Mutations in a nanobody designed against YheE

An aspartate on a helix of the target protein, YheE, placed a negative charge between a histidine and a run of hydrophobic residues at the site examined here. All structures and binding outcomes below were computed, and experiments might show something different.

Target sequence: MISHFQWKELKNNLVRSEWAFSFFHEGHYYTGTYFKDGSINWNQDTLTLEKKKLLEPKLHDLMLFHVYENH

Starting nanobody (VHH) sequence: QVQLQESGGGLVQPGSSLRLSCAASGFDFDNFGMHWVRQAPGKGPEWVSIIGATGLFINYATSVKGRFSISRDNPSKTLYLQMNSLRPEDSAVYYCARQRSPLDTDLDLDGFPYRGQGTQVTVSS

Predicted complex (target, then binder):
Amino acid sequence: MISHFQWKELKNNLVRSEWAFSFFHEGHYYTGTYFKDGSINWNQDTLTLEKKKLLEPKLHDLMLFHVYENH
Amino acid sequence: QVQLQESGGGLVQPGSSLRLSCAASGFDFDNFGMHWVRQAPGKGPEWVSIIGATGLFINYATSVKGRFSISRDNPSKTLYLQMNSLRPEDSAVYYCARQRSPLDTDLDLDGFPYRGQGTQVTVSS
């Protein structure tokens, strides 16, 4: 469903609280910033609430997997 | 308001199986990871398992790995714990708990503020 998921810890020496992410879903490319409190800043200004409700639970699981696995 | 209600506990013999359920309401269940936590008499709470919002992420305490299986059914807003090969040391009150936030991985908290009343599991010969 989601493919080519990538993330990168943003350079913040005071608080390691942000990740840039990117992925494909159904042929569309999504990018944004994920924060430690679970809030998300999507780079796509036209992302509908319906699409966010579909994608955000999946993104939460992917980030939880990578954060938990890497500490 | 967050409401969680556990069920399915009981008194069983060693080697038996039980399936616990947790009915959730008052929050967007589909958007939160869920935990099972247990507490035996005279002991602090012990984290048992976590499942992410979609079920993609699952993990277990080493003491139950291979014997317990966590799952969820998002349409019915229900969390489950299948417990196989039960041992006397598994005897405890079992609580389901919601994370405070999606990346809250604090597994040794002295409290899960979003948890139910618990269901008693007693394993004895």
């Amino acid at each position: 469903m989601i493919s080519h998921f990538q993330w990168k810890e943003l350079k913040n020496n005071l608080v390691r609280s942000e990740w840039a992410f990117s992925f494909f879903h159904e042929g569309h490319y999504y990018t944004g910033t994920y924060f430690k409190d679970g809030s998300i800043n999507w780079n796509q200004d036209t992302l509908t609430l319906e699409k966010k409700k579909l994608l955000e639970p999946k993104l939460h699981d992917l980030m939880l997997f990578h954060v938990y696995e890497n500490h | 308001q967050v409401q969680l209600q556990e069920s399915g506990g009981g008194l069983v013999q060693p080697g038996s199986s039980l399936r616990l359920s947790c009915a959730a309401s008052g929050f967007d269940f589909d958007n939160f990871g869920m935990h099972w936590v247990r507490q035996a008499p005279g002991k602090g709470p012990e984290w048992v398992s976590i499942i992410g919002a979609t079920g993609l992420f699952i993990n277990y305490a080493t003491s139950v790995k291979g014997r317990f299986s966590i799952s969820r059914d998002n349409p019915s807003k229900t969390l489950y714990l299948q417990m196989n090969s039960l041992r006397p040391e598994d005897s405890a009150v079992y609580y389901c708990a919601r994370q405070r936030s999606p990346l809250d991985t604090d597994l040794d908290l002295d409290g899960f503020p979003y948890r139910g009343q618990g269901t008693q599991v007693t394993v004895s010969s």

Residues were numbered sequentially along each chain, not by an antibody scheme, making that aspartate Asp61. All mutations were in the binder, and each candidate was built on the best design so far.

Relative to the starting design, p.Phe57Val/p.Leu103Asp made the nanobody a poorer predicted binder. The mutations removed an aromatic ring from CDR2 and put a charge in place of a hydrophobic side chain in CDR3. Neither design could be placed reliably on YheE, so contacts could not explain the result. The starting design was kept.

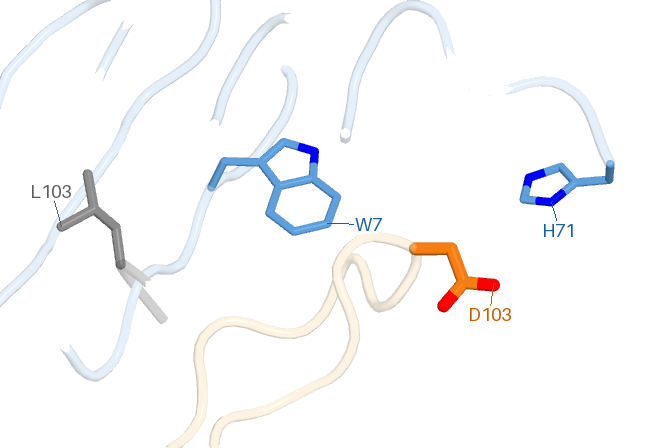
The p.Leu103Asp site near target Trp7 and His71, with the old binder laid onto the new pose, the old side chain gray, the new one orange and target residues blue. Dashes in these pictures mark polar contacts in a single prediction; only those that persist from model to model count as bonds in the text.

With p.Leu103Phe/p.Thr105Ile, the nanobody was expected to bind about as tightly as before. Both mutations added hydrophobic bulk to CDR3, but the binding mode remained uncertain, and neither was retained.

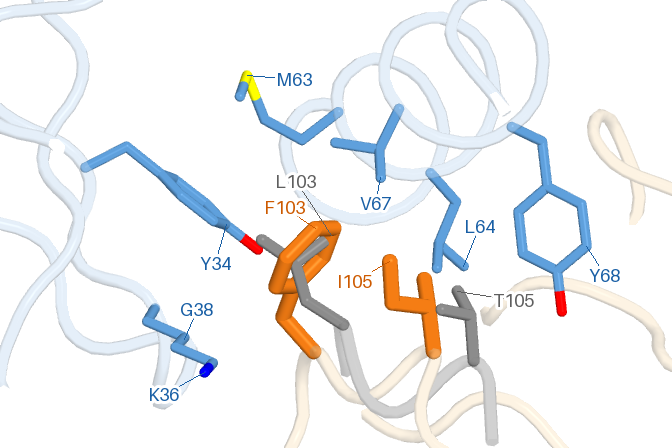
The p.Leu103Phe/p.Thr105Ile sites with target Tyr34, Met63, Leu64 and Tyr68.

In the presence of p.Ala53Gln/p.Leu56Tyr/p.Leu107Arg, predicted binding appeared greatly enhanced, and a defined pose emerged. In CDR2, binder Gln53 lay against target Pro57, His60 and Asp61, hydrogen bonding through its backbone to Asp61 and also to that residue's main chain. Binder Tyr56 made a backbone hydrogen bond to target Asp61 and rested against it, Leu62 and Phe65. A long amide and an aromatic ring plausibly suited the polar and hydrophobic stretches of this helix, respectively. Binder Arg107 had no persistent contact, although no mutation could be credited separately. All three were carried forward.

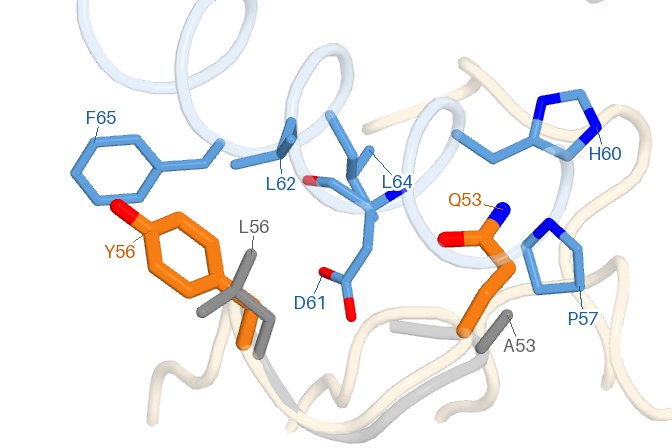
The p.Ala53Gln/p.Leu56Tyr sites with target Pro57, His60, Asp61, Leu62 and Phe65.

Relative to this new best design, p.Leu103Phe/p.Thr105Ile made a far poorer predicted binder, with no reliable pose. Binder Leu103 had nestled among target Trp19, Tyr34, Met63 and Val67, while binder Thr105 had met target Leu64 and Tyr68. The pair had been neutral earlier, perhaps because there was then no defined fit for larger side chains to spoil. It was discarded.

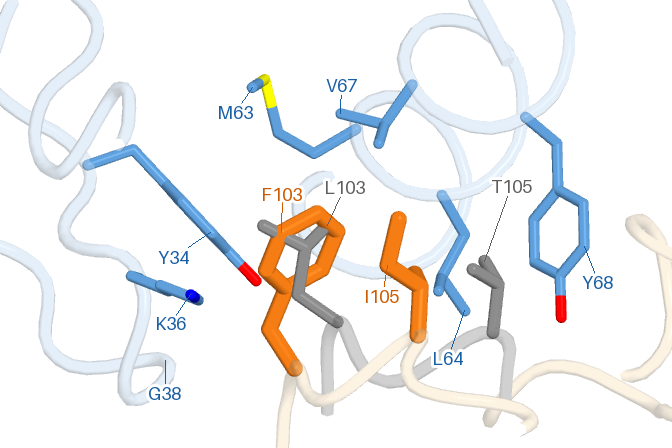
The p.Leu103Phe/p.Thr105Ile sites beside target Tyr34, Met63, Val67 and Tyr68.

With p.Asp30Val/p.Tyr56Met/p.Leu103Tyr, the nanobody was expected to bind much less tightly, and its placement became uncertain. Binder Asp30 in CDR1 had touched target Pro57. Methionine removed the ring at binder position 56, beside target Leu62 and Phe65, and tyrosine may have been too large or polar for the hydrophobic patch around binder position 103. None was kept.

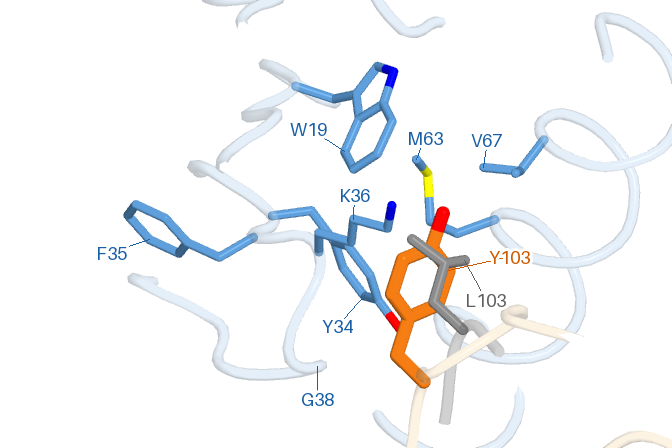
The p.Leu103Tyr site with target Trp19, Tyr34, Met63 and Val67.

In the presence of p.Tyr56Phe/p.Pro102His, modelled binding appeared diminished. Binder Phe56 kept the backbone hydrogen bond to target Asp61 and the same packing partners, while binder His102 met target Gly38 and His60 as proline had. The contacts therefore did not explain the decline, though loss of the hydroxyl or of proline's rigidity might have mattered. The candidate was dropped.

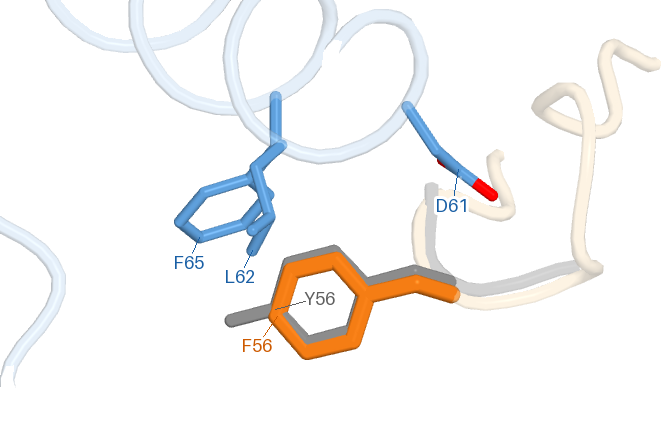
The p.Tyr56Phe site with target Asp61, Leu62 and Phe65.

Relative to the best design so far, p.Asn31Asp/p.Ser101Gly/p.Arg107Lys gave a much poorer predicted binder, which lacked a dependable pose and was set aside. Binder Asn31 had leaned on target His60, and binder Ser101 had only grazed target Asp37. A new negative charge near an acidic surface, or a CDR3 loosened by glycine, could have been responsible.

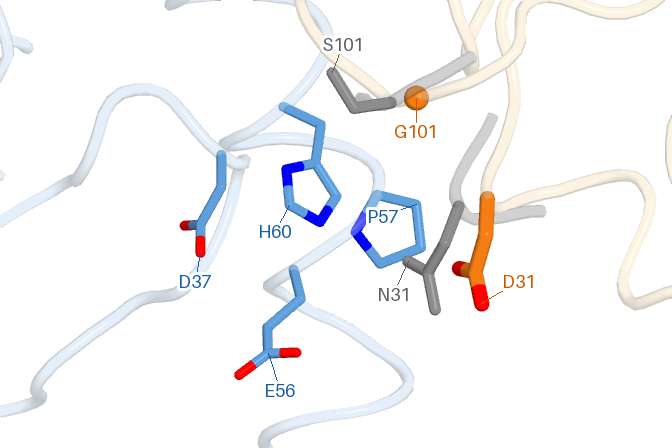
The p.Asn31Asp/p.Ser101Gly sites with target Asp37, Glu56, Pro57 and His60.

With p.Gly52Asn/p.Ser101Asn, binding was expected to be far weaker, and no clear pose remained. Binder Gly52 had made glancing contact with target Asp61 and Leu64, as binder Ser101 had with target Asp37. Light contact need not mean spare room, and a side chain at position 52 may have crowded the target helix. Both mutations were rejected.

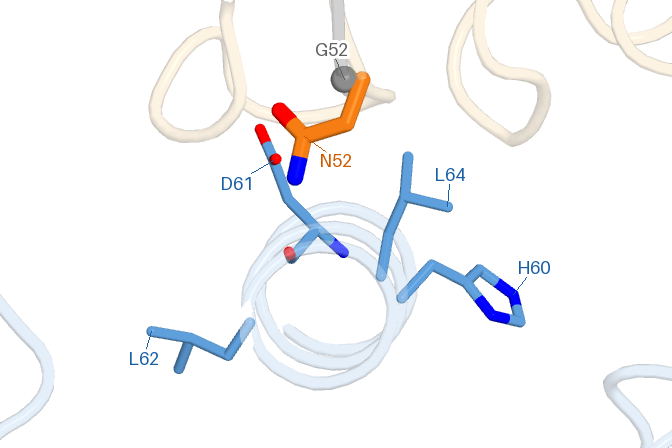
The p.Gly52Asn variant laid onto the earlier design's pose, with target His60, Asp61, Leu62 and Leu64.

In the presence of p.Gln53Phe/p.Tyr56Ser/p.Arg107Gly, computed binding appeared sharply diminished, and the binder could not be positioned with confidence. Phenylalanine lacked the amide that binder Gln53 had presented to target His60 and Asp61, and serine was probably too small to cover target Leu62 and Phe65. The best design so far stood.

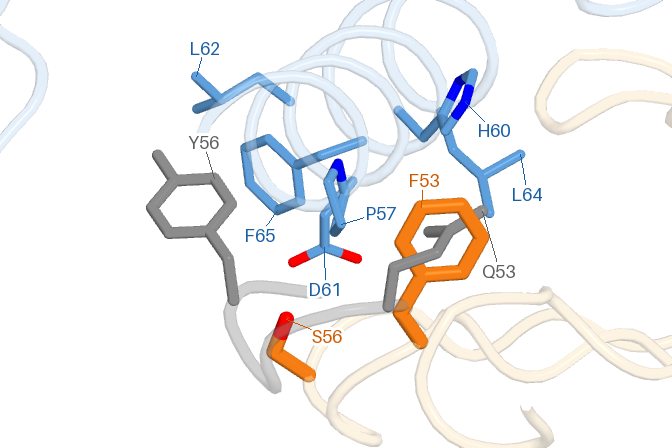
The p.Gln53Phe/p.Tyr56Ser sites with target Pro57, His60, Asp61, Leu62 and Phe65.

Compared with that design, p.Asp30Tyr/p.Pro102Gln/p.Arg107Thr made a far poorer predicted binder, without a settled pose. Binder Asp30 had contacted target Pro57, and binder Pro102 had sat against target Gly38 and His60. Proline may have helped to shape CDR3, but its role was not isolated. The candidate was not pursued.

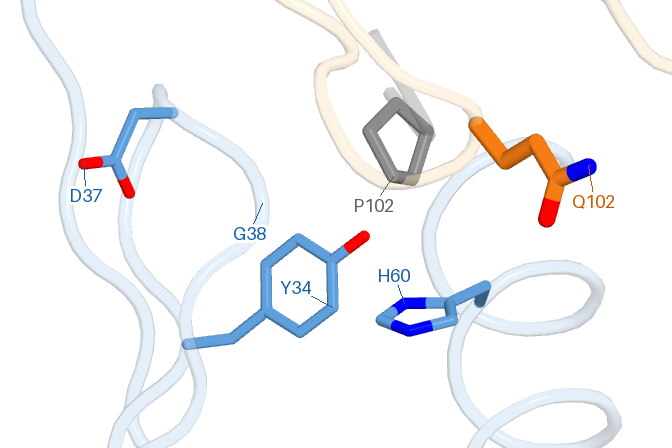
The p.Pro102Gln site with target Tyr34, Asp37, Gly38 and His60.

With p.Gln53Tyr/p.Tyr56Ser/p.Thr105Leu, the nanobody was expected to bind much less tightly. Its pose was unresolved, and it too was discarded. CDR2 again gained a ring at position 53 and lost one at 56, suggesting that aromatic bulk could not simply be moved along the target helix. Leucine also enlarged the side chain that had faced target Leu64 and Tyr68.

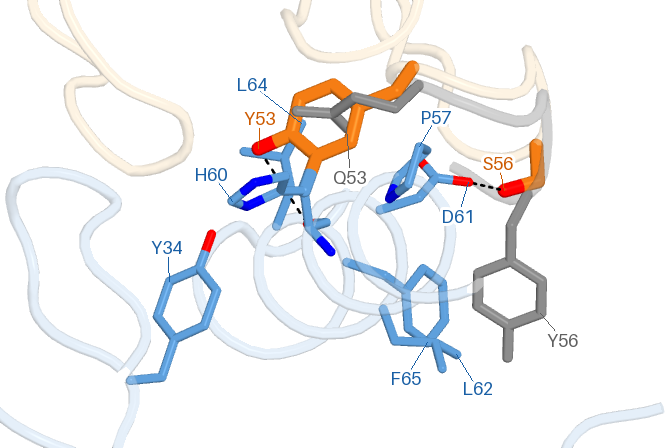
The p.Gln53Tyr/p.Tyr56Ser sites with target Pro57, His60, Asp61 and Phe65.

In the presence of p.Thr54Val/p.Thr105Ile, predicted binding appeared enhanced. Binder Val54 gave up threonine's side-chain hydrogen bond to target Asp61 and packed against that residue instead, keeping its backbone bond and its contacts with target Pro57 and Lys58. Binder Ile105 touched target Tyr68 but no longer Leu64, and binder Leu103 gained a backbone hydrogen bond to that tyrosine. Binder Tyr56 exchanged target Phe65 for Lys58, while binder Gln53 lost its bond to the main chain of target Asp61. Both mutations replaced a hydroxyl with hydrocarbon while preserving a branched shape, which may have lowered the cost of shedding water. They were carried forward together.

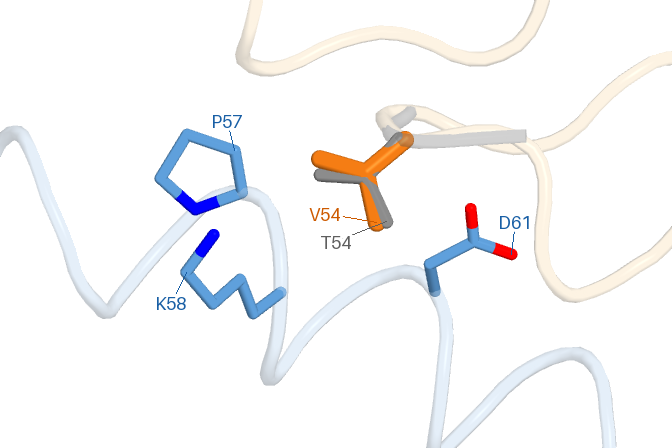
The p.Thr54Val site with target Pro57, Lys58 and Asp61.

Relative to the updated best design, p.Asp30Phe/p.Gln53Ala made a much poorer predicted binder and was rejected. Binder Phe30 still met target Pro57. Binder Ala53 kept the backbone bond to target Asp61 but lost the packing against Pro57, His60 and Asp61, suggesting that glutamine's reach mattered. Binder Leu103 also lost its bond to target Tyr68. New contacts, from binder Asn59 to target Tyr68 and binder Leu103 to target Val67, apparently did not compensate.

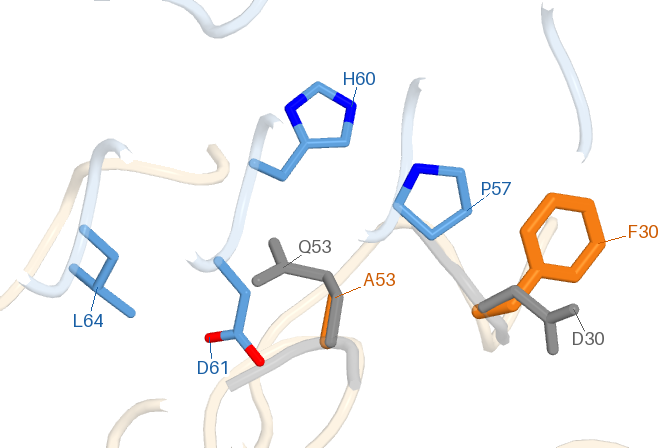
The p.Asp30Phe/p.Gln53Ala sites with target Pro57, His60, Asp61 and Leu64.

With p.Asp30Thr/p.Gln53Leu/p.Ile105Val, binding was expected to be far weaker, and no trustworthy pose was found. Leucine offered roughly glutamine's bulk without its polarity, possibly a poor match for target His60 and Asp61. The other mutations altered side chains that had touched target Pro57 and Tyr68. None was adopted.

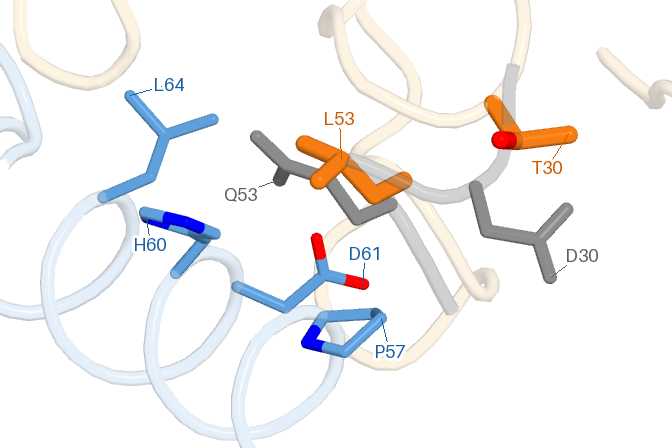
The p.Asp30Thr/p.Gln53Leu sites with target Pro57, His60, Asp61 and Leu64.

In the presence of p.Gln53Ala/p.Ile105Thr, modelled binding appeared greatly diminished. Binder Ala53 retained its backbone bond and reached target Pro57, but no longer packed against His60 or Asp61. Binder Asp30 lost target Pro57, while binder Leu103 gained target Val67. Target Tyr68 still touched binder position 105 and traded its hydrogen bond with binder Leu103 for bonds with Asn59 and Arg107. Both alanine candidates thus pointed to a role for Gln53, without isolating it. The best design so far was unchanged.

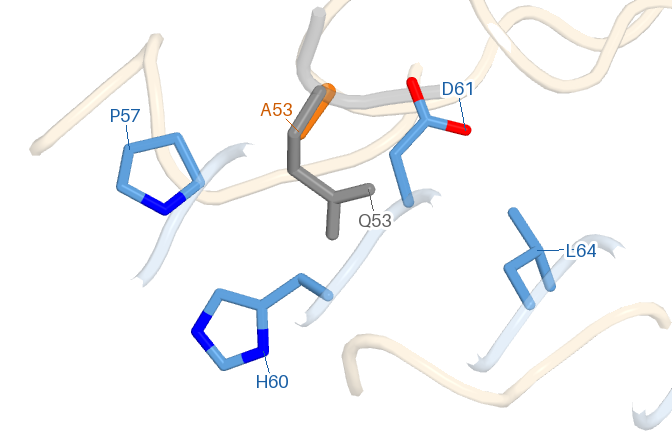
The p.Gln53Ala site with target Pro57, His60, Asp61 and Leu64.

Against that design, p.Asp30Phe/p.Val54Arg/p.Leu103Tyr produced a far poorer predicted binder, which could not be placed reliably and was dropped. Arginine put a long cation where binder Val54 had fitted against target Pro57, Lys58 and Asp61. Tyrosine may again have overfilled the site of binder Leu103, now lined by target Trp19, Tyr34, Met63, Leu64 and Tyr68.

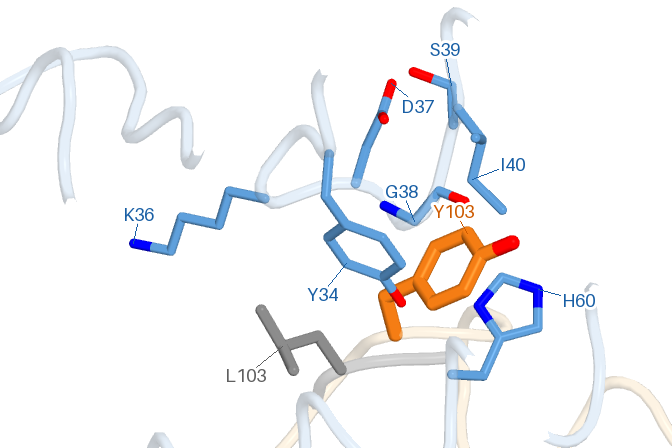
The p.Leu103Tyr variant laid onto the earlier design's pose, with target Tyr34, Lys36, Asp37, Gly38 and His60.

With p.Asn31Gln/p.Gly55Lys, the nanobody was expected to bind much less tightly. Binder Gln31 hydrogen bonded to target His60 where asparagine had packed, binder Lys55 kept the backbone bond to target Asp61, and binder Tyr56 lost contact with target Lys58. These modest shifts did not account for so large a decline, although lysine may have strained a turn suited to glycine. Neither mutation was kept.

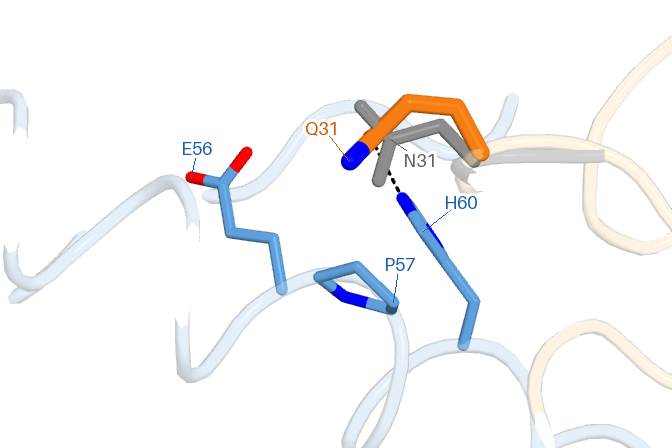
The p.Asn31Gln site with target Glu56, Pro57 and His60.

The best design overall carried p.Ala53Gln/p.Thr54Val/p.Leu56Tyr/p.Thr105Ile/p.Leu107Arg. It was predicted to bind far better than the starting design, with moderate confidence in its interface.

Final sequence: QVQLQESGGGLVQPGSSLRLSCAASGFDFDNFGMHWVRQAPGKGPEWVSIIGQVGYFINYATSVKGRFSISRDNPSKTLYLQMNSLRPEDSAVYYCARQRSPLDIDRDLDGFPYRGQGTQVTVSS

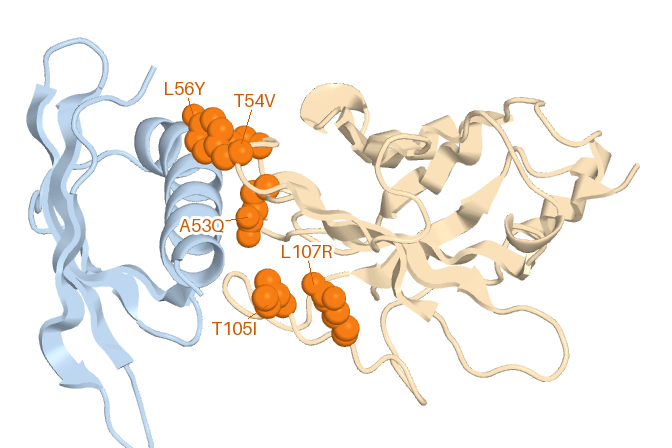
The whole final complex, with YheE pale blue, the binder pale orange and side chains that differ from the start as orange spheres.

The predictions favored a CDR2 whose backbone, from binder Gln53 through Phe57, hydrogen bonded to target Asp61. The preferred loop had a long polar glutamine at 53, a compact valine at 54, tyrosine at 56 and glycines at 52 and 55, with binder Phe57 covering target Leu64, Phe65, Tyr68 and Glu69. In CDR3, they favored proline at 102, an aliphatic leucine at 103 in the target patch around Trp19, Tyr34 and Met63, and isoleucine at 105 against target Tyr68. Binder Asp30 and Asn31 completed the interface at target Pro57 and His60. The changes to avoid, all inferred from combined mutations, were aromatic residues at binder position 103, alanine or larger hydrophobic residues at 53, and loss of binder Tyr56, Pro102 or either of those CDR2 glycines.